# Fitting a nanobody to a C_GCAxxG_C_C family protein

The target was a C_GCAxxG_C_C family protein from a Candidatus Lokiarchaeota archaeon, and the sequence used may represent only one domain of it. The site was largely helical, joining a stretch near the amino terminus to a region near the other end of the chain, with a few loop residues alongside.

Target sequence: MSRIEEAVSYFKGNCNCAQSVLSSYSTQYGLDRDKALKISTGFGGGMARFGRTCGAVTGAYIVIGLKYGMGINNNVEAKEKTYQVIREFSERFQKSYGSVLCKELLGCDINTPEGKVYFDQNELFEKKCLQYVKNSAEILELLL

Starting binder, a 112-residue nanobody: EVQLVESGGGLVQAGGSLRLSCVASGITLSNYLMAWYRQPPGNERDWVATISRSSTYYADSVKGRFTVSRDNAKNTLYLQMNSLEPEDTATYYCWDHWDNIWGQGTLVTVSS

Predicted starting complex, target first:
């Protein structure tokens, strides 16, 4: 099973979009699955359903940090490399969907009863969020 | 406000079948994102199945044996459990994804 298929499978289950993307890649970079799930929990629904940056995007940012990030060794070049990869990730995602913001991507506010009904009636779980998780993982395969 | 009431649990022999029910009030289930979870004795709750408006998803451990469905007229969610194994022994809960509402649970015991 590819990492892309793994992320999609987790999202179909009990994981939010950030958990799905991060936990599919994290163990190969030394972050165990339990910690990956905990760290990413709050990024679902565009950061706790505030409709901000999509969890599929923030989950990917954490993965990029795990591979390229500056650790305690003060490798300043790693910091700039990480920013570069994140900018490229974000540009590719925005080219596909026009935004990285969950509320804009979905066209509704999932922090309201009306938004939740709209989400369910228009099948946004399958038609949008699942596609964002898949595309986020696809972009990661190009940039990792 | 939103209430979920599970029923249909009981004692069954390995290889047997049970159908669990979850009756909802305060929400209309027909399009709602809902799930079944189970909690084996002394363990954490495990995800079992999810149902959306048009799709169903299953944990690998139950795929092909369990089927989630709903009856819109009765505002009821079902879990049909076939080919039951002792490892399926757990308290089963239905779950409201959006508001994190749990039912009281219904105990399923699978004996060898």
């Amino acid at each position: 099973m590819s990492r892309i298929e793994e992320a999609v499978s987790y999202f179909k289950g009990n994981c939010n979009c950030a958990q799905s993307v991060l936990s599919s890649y994290s163990t190969q970079y030394g972050l165990d699955r339990d910690k990956a799930l905990k760290i990413s929990t709050g990024f679902g629904g565009g950061m706790a359903r505030f409709g901000r940056t999509c969890g599929a995007v923030t989950g990917a940012y954490i993965v990029i940090g795990l591979k390229y990030g500056m650790g305690i060794n003060n490798n300043v070049e790693a910091k700039e490399k990480t920013y570069q990869v994140i900018r490229e990730f974000s540009e590719r995602f925005q080219k596909s969907y026009g935004s990285v913001l969950c509320k804009e991507l979905l066209g509704c506010d999932i922090n309201t009863p009306e938004g939740k009904v709209y989400f369910d009636q228009n099948e946004l779980f399958e038609k949008k969020c699942l596609q964002y998780v898949k595309n986020s993982a696809e972009i990661l395969e190009l940039l990792l | 406000e939103v209430q979920l009431v599970e029923s249909g649990g009981g004692l069954v022999q390995a290889g047997g079948s049970l159908r669990l029910s979850c009756v909802a009030s305060g929400i209309t289930l027909s399009n709602y994102l809902m799930a079944w979870y189970r909690q084996p004795p002394g363990n954490e709750r495990d995800w079992v199945a999810t149902i959306s408006r048009s799709s169903t998803y299953y944990a690998d451990s139950v795929k092909g044996r369990f089927t989630v469905s709903r009856d819109n007229a009765k505002n009821t969610l079902y879990l049909q459990m076939n080919s039951l194994e002792p490892e399926d022994t757990a308290t089963y809960y239905c779950w409201d994804h959006w508001d994190n509402i749990w039912g009281q649970g219904t105990l399923v015991t699978v004996s060898s």

Residues are numbered sequentially along each chain, not by an antibody convention. All structures and effects on binding described here were computed, not measured. Each variant was made from, and compared with, the best design so far, called the template.

## The contacts of the three CDR loops

The first variant was L33Y/S52T/Y57G/D99T. In the starting binder, Leu33 of CDR1 packed on target Phe125 and made a backbone hydrogen bond to Asp120. In CDR2, Ser52 hydrogen-bonded to target Glu126, and Tyr57 lay against Lys12 and Phe125. Asp99 of CDR3 formed a salt bridge with target Lys116.

The combination was predicted to weaken binding and was not kept. It could not be placed reliably on the target, so its contacts are unknown. Losing both an aromatic ring and a charge pair may have mattered, but no single replacement can be blamed.

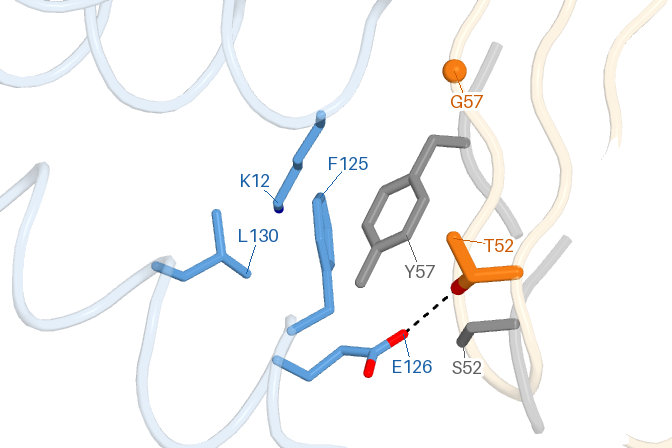
Y57G and S52T near target Lys12, Phe125 and Glu126, with old side chains in gray, new ones in orange and target residues in blue. In every panel, a dashed line is a polar contact in that particular model; the text goes by what most predictions agree on, which may be fewer bonds.

Y32N/L33A/Y57R/D99S changed three of the same positions, along with binder Tyr32, which only grazed target Asp120. This set was expected to hurt binding badly, and it too was dropped. No dependable binding geometry emerged. Alanine offers less surface to target Phe125, arginine could repel Lys12, and serine cannot form a salt bridge with Lys116; any of these might have contributed.

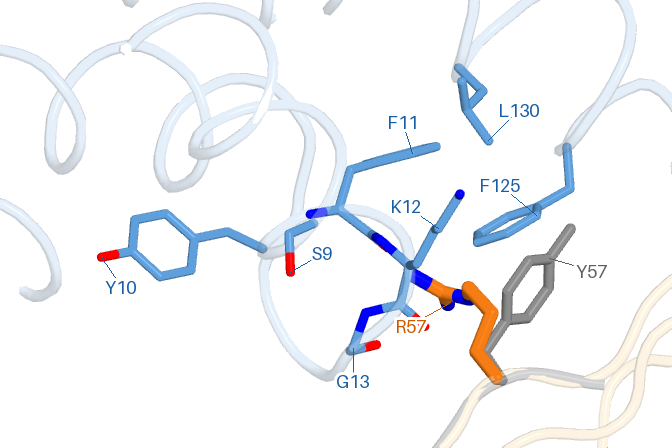
Y57R, laid onto the earlier design's pose, near target Ser9, Lys12 and Phe125.

N31S replaced a CDR1 asparagine that packed on target Gln121. Predicted binding was essentially unchanged, and the template stood. The serine rested against both Asp120 and Gln121, suggesting that one small polar side chain served about as well as another here.

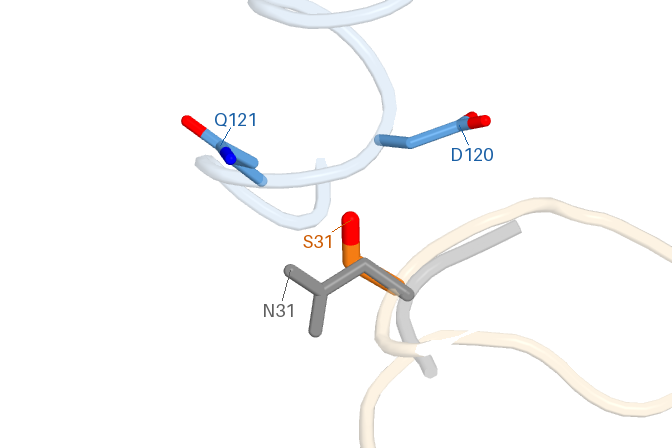
N31S beside target Asp120 and Gln121.

Binder Ser55, which packed on target Glu126 and hydrogen-bonded to it, was lengthened in S55Q. The replacement was expected neither to help nor to hurt, and was set aside. Glutamine kept the packing but lost the hydrogen bond, so that bond probably contributed little.

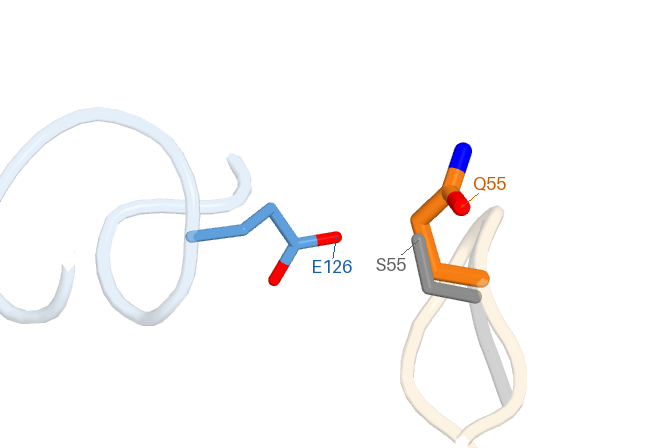
S55Q beside target Glu126.

Y32T/L33G/R53F/W98E altered the two CDR1 positions near target Asp120 and Phe125, plus two large binder residues. Arg53 had packed on target Gln121 and Glu123 and hydrogen-bonded to the Gln121 backbone. Trp98 had lain against target Arg49, Ile110, Lys116, Phe119 and Asp120, with a hydrogen bond to Asp120 and a backbone one to Arg49.

A large loss of binding was predicted, leaving the starting design as the template. The variant's placement was uncertain. Removing the broad tryptophan surface was a plausible cause, though the other three replacements could have shared in the damage.

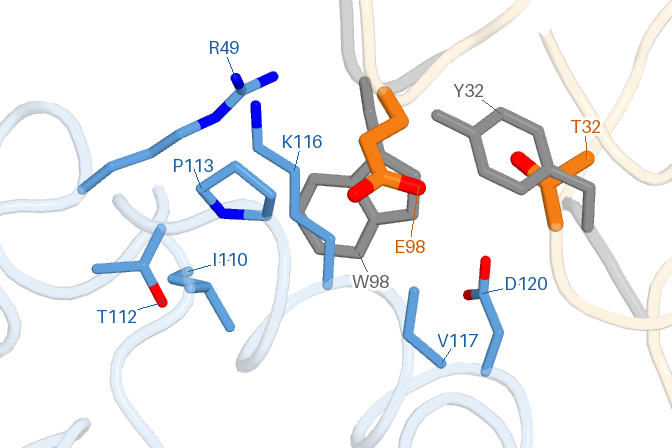
W98E and Y32T, laid onto the earlier design's pose, with target Arg49, Ile110, Lys116 and Asp120.

In Y32N/S55F/Y57H/H97F, two replacements fell on binder residues with only glancing contacts: Tyr32 by target Asp120, and His97 by Arg49. The other two removed Ser55 from target Glu126 and Tyr57 from Lys12 and Phe125. Together they were predicted to strengthen binding, and this variant became the template.

Phe55 now packed on target Lys12, Phe125 and Glu126. His57 lay against Ser9 and Lys12 and hydrogen-bonded to Ser9, including its backbone. Asn32 and Phe97 remained marginal, while binder Asn31 lost its packing on Gln121 and Trp47 its packing on Lys12. The gain may have come from a division of labor in CDR2, with phenylalanine covering nonpolar surface and histidine supplying polar bonds, but neither was tested alone.

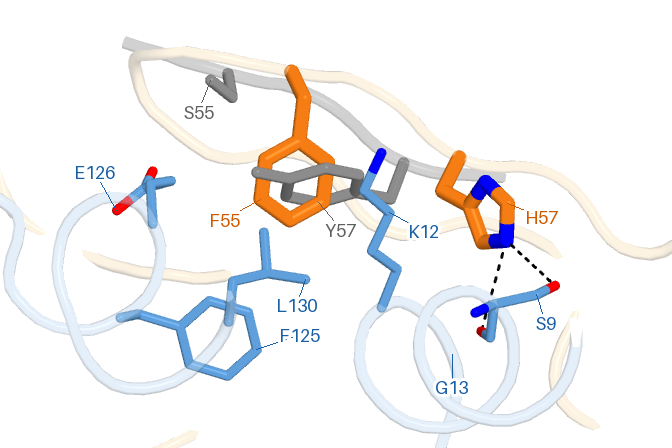
Y57H and S55F among target Ser9, Lys12, Phe125 and Glu126.

## The surface around target Asp120

In the new template, binder Trp98 still packed on target Arg49, Ile110, Lys116 and Phe119 and hydrogen-bonded to Asp120. W98F, although it preserved an aromatic ring, was predicted to weaken binding sharply and was discarded. No trustworthy pose was found. Phenylalanine is smaller and lacks the indole NH, so it probably could neither cover the same surface nor donate a bond to Asp120.

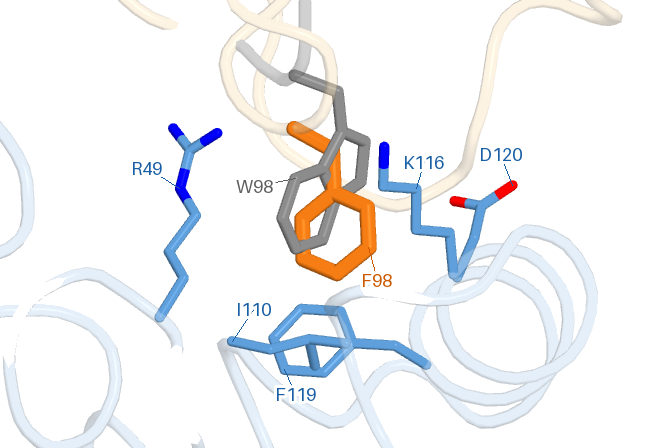
W98F among target Arg49, Ile110, Lys116, Phe119 and Asp120.

W98D exchanged the same tryptophan, with its packing and hydrogen bond, for a short acidic side chain. This was also expected to hurt greatly, so Trp98 stayed. The variant's contacts could not be established. Aspartate might seem suited to target Arg49 and Lys116, but it offers little to Ile110 or Phe119 and could repel Asp120.

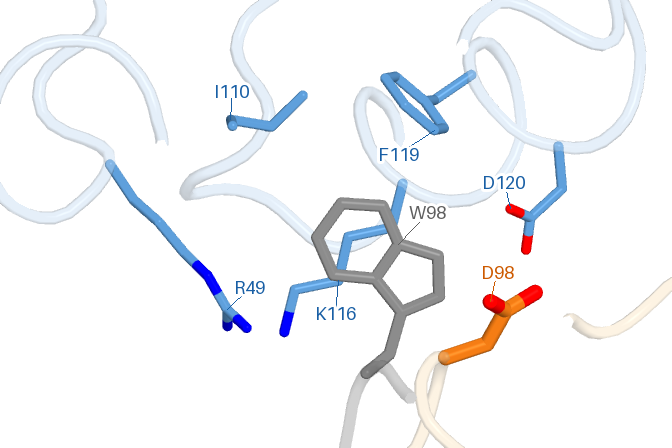
W98D, laid onto the earlier design's pose, with target Arg49, Ile110, Lys116, Phe119 and Asp120.

N31T revisited binder Asn31, which by now only brushed target Asp120. It made no appreciable difference to predicted binding and was not adopted. Threonine touched Asp120 just as lightly, consistent with a peripheral position that tolerated small polar residues.

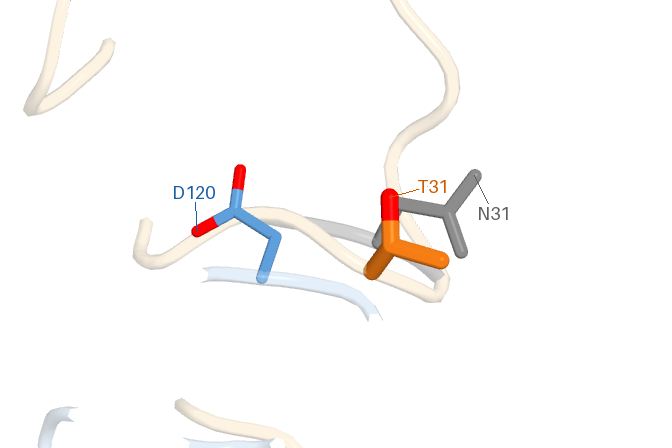
N31T near target Asp120.

## The CDR2 face and nearby loop positions

Binder Arg53 packed on target Glu123, formed a salt bridge with it and hydrogen-bonded to the Gln121 backbone. With R53Q, binding was expected to stay about level, and the template kept arginine. Glutamine still packed on Glu123 and bonded to the backbone of Asp120 instead. A long hydrogen-bond donor apparently sufficed, even without a positive charge.

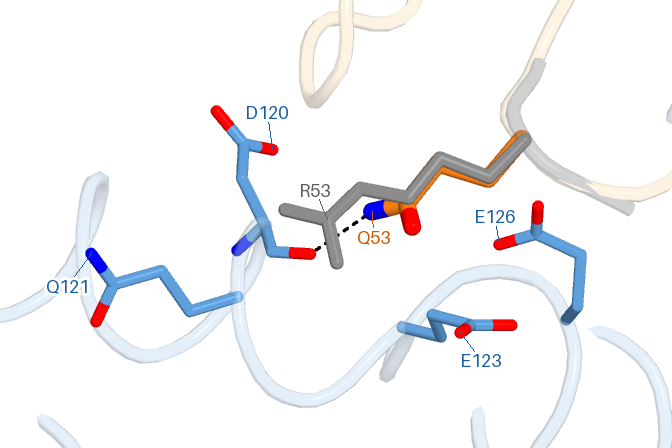
R53Q near target Asp120, Gln121, Glu123 and Glu126.

F97W enlarged a CDR3 residue that had scarcely any contact with target Arg49. The prediction was for much weaker binding, and Phe97 was retained. The variant had no reliable pose, and so slight an original contact does not explain the loss. The larger ring may have disturbed the loop that presents binder Trp98.

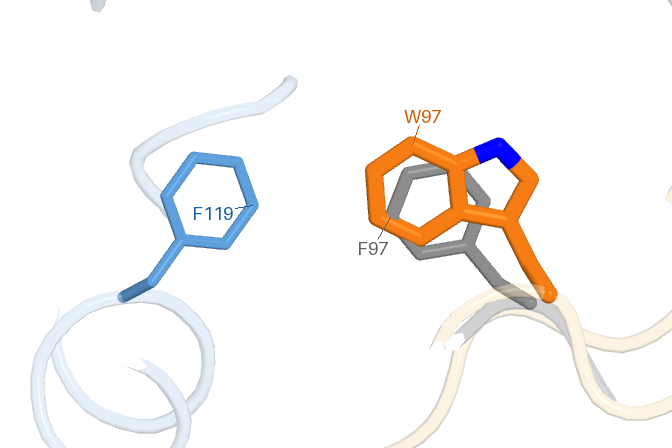
F97W near target Phe119.

F55Y added a hydroxyl to the binder ring that packed on target Lys12, Phe125 and Glu126. It was predicted to weaken binding greatly and was rejected. Yet tyrosine kept all three contacts and added a hydrogen bond to the Lys12 backbone, while binder Trp98 gained packing on Asp120. These contacts do not account for the result. Perhaps the hydroxyl was costly to bury at the far end of the ring; an extra hydrogen bond need not be a net gain.

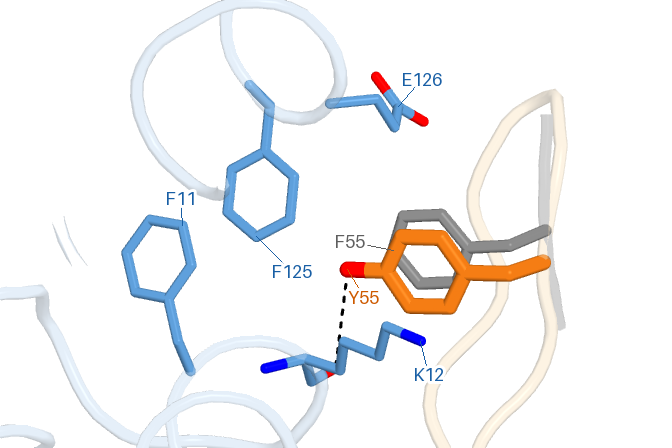
F55Y among target Phe11, Lys12, Phe125 and Glu126.

R53E reversed the charge of the binder arginine that paired with target Glu123 and bonded to the Gln121 backbone. This was expected to hurt severely, and the template was left unchanged. The modelling gave no convincing placement. Since neutral glutamine, similar in size, had been tolerated, the likely problems were repulsion from target Asp120, Glu123 and Glu126 and the loss of a hydrogen-bond donor.

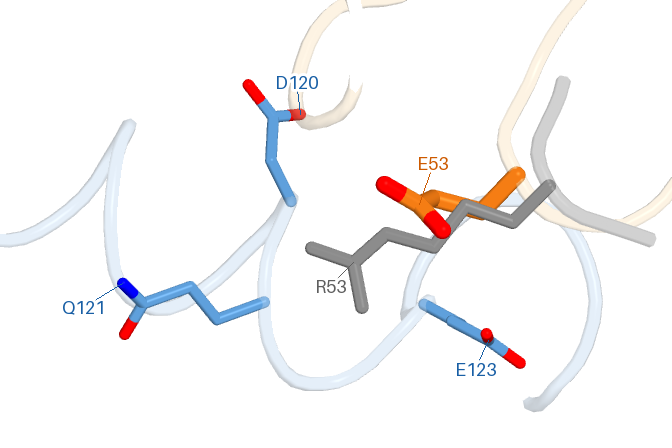
R53E near target Asp120, Gln121 and Glu123.

L29S replaced a CDR1 leucine that had no consistent contact with the target. The change was expected to help binding, and the variant became the new template. Ser29 made no steady contact either, but binder Asn32 now packed on target Asp120 and hydrogen-bonded to Glu126. The effect was probably indirect, with the smaller side chain letting CDR1 settle differently.

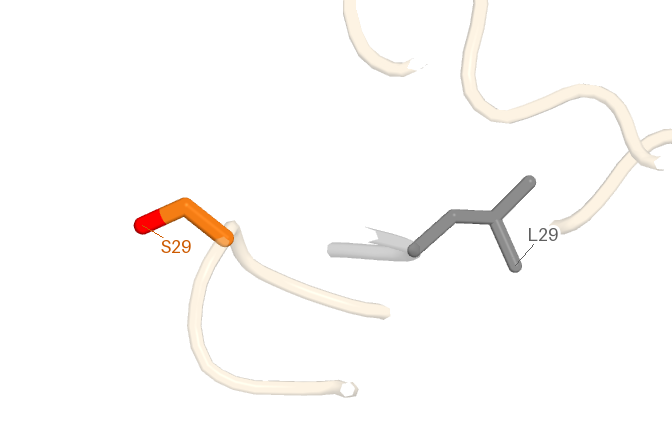
L29S, with the old binder laid onto the new pose and no target residue close enough to be drawn.

Binder Ser54 hydrogen-bonded to target Glu123 and packed on Glu126. For S54I, a steep drop in binding was predicted, so serine remained. Isoleucine kept the packing on Glu126 but could not make the hydrogen bond. A branched nonpolar side chain was probably a poor match for two carboxylates.

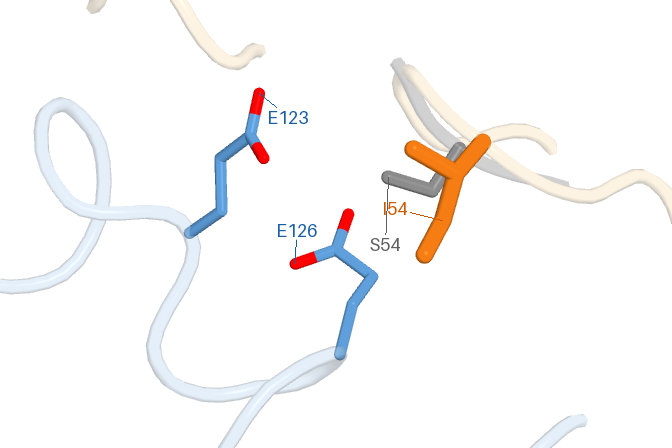
S54I beside target Glu123 and Glu126.

## The interface as a whole

The best design carried L29S/Y32N/S55F/Y57H/H97F. It was predicted to bind far better than the starting nanobody, although its modelled interface was only moderately confident.

Final sequence: EVQLVESGGGLVQAGGSLRLSCVASGITSSNNLMAWYRQPPGNERDWVATISRSFTHYADSVKGRFTVSRDNAKNTLYLQMNSLEPEDTATYYCWDFWDNIWGQGTLVTVSS

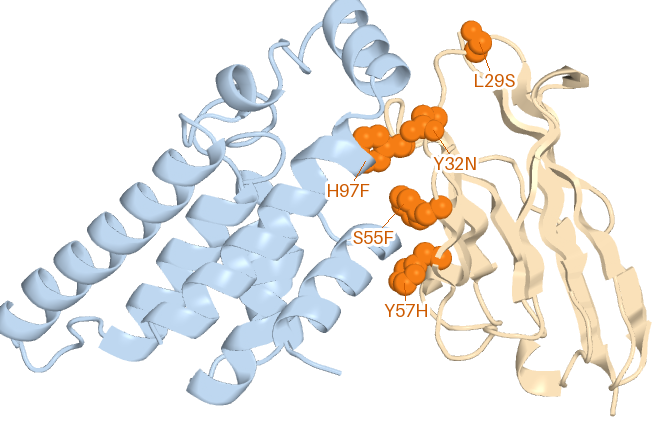
The final complex, with the target in pale blue, the binder in pale orange and side chains that differ from the start as orange spheres.

The predictions favored tryptophan at binder position 98, spanning target Arg49, Ile110, Lys116 and Phe119 and bonding to Asp120. Target Phe125 was covered by binder Leu33 and Phe55, with His57 reaching Ser9 nearby, although the value of Leu33 and His57 was never isolated. Framework residues Tyr37, Trp47 and Thr50 met the target from Lys12 to Asn14 but were not varied.

For the acidic patch of target Asp120, Glu123 and Glu126, the predictions favored hydrogen-bond donors: arginine or glutamine at binder position 53 and serine at 54, joined in the model by Asn32 and Ser52. Serine was preferred to leucine at 29, and position 31 accepted the small polar residues tried. The choices to avoid, on these predictions, were an acid at 53 or 98, isoleucine at 54, and three seemingly conservative aromatic exchanges: phenylalanine at 98, tryptophan at 97 and tyrosine at 55.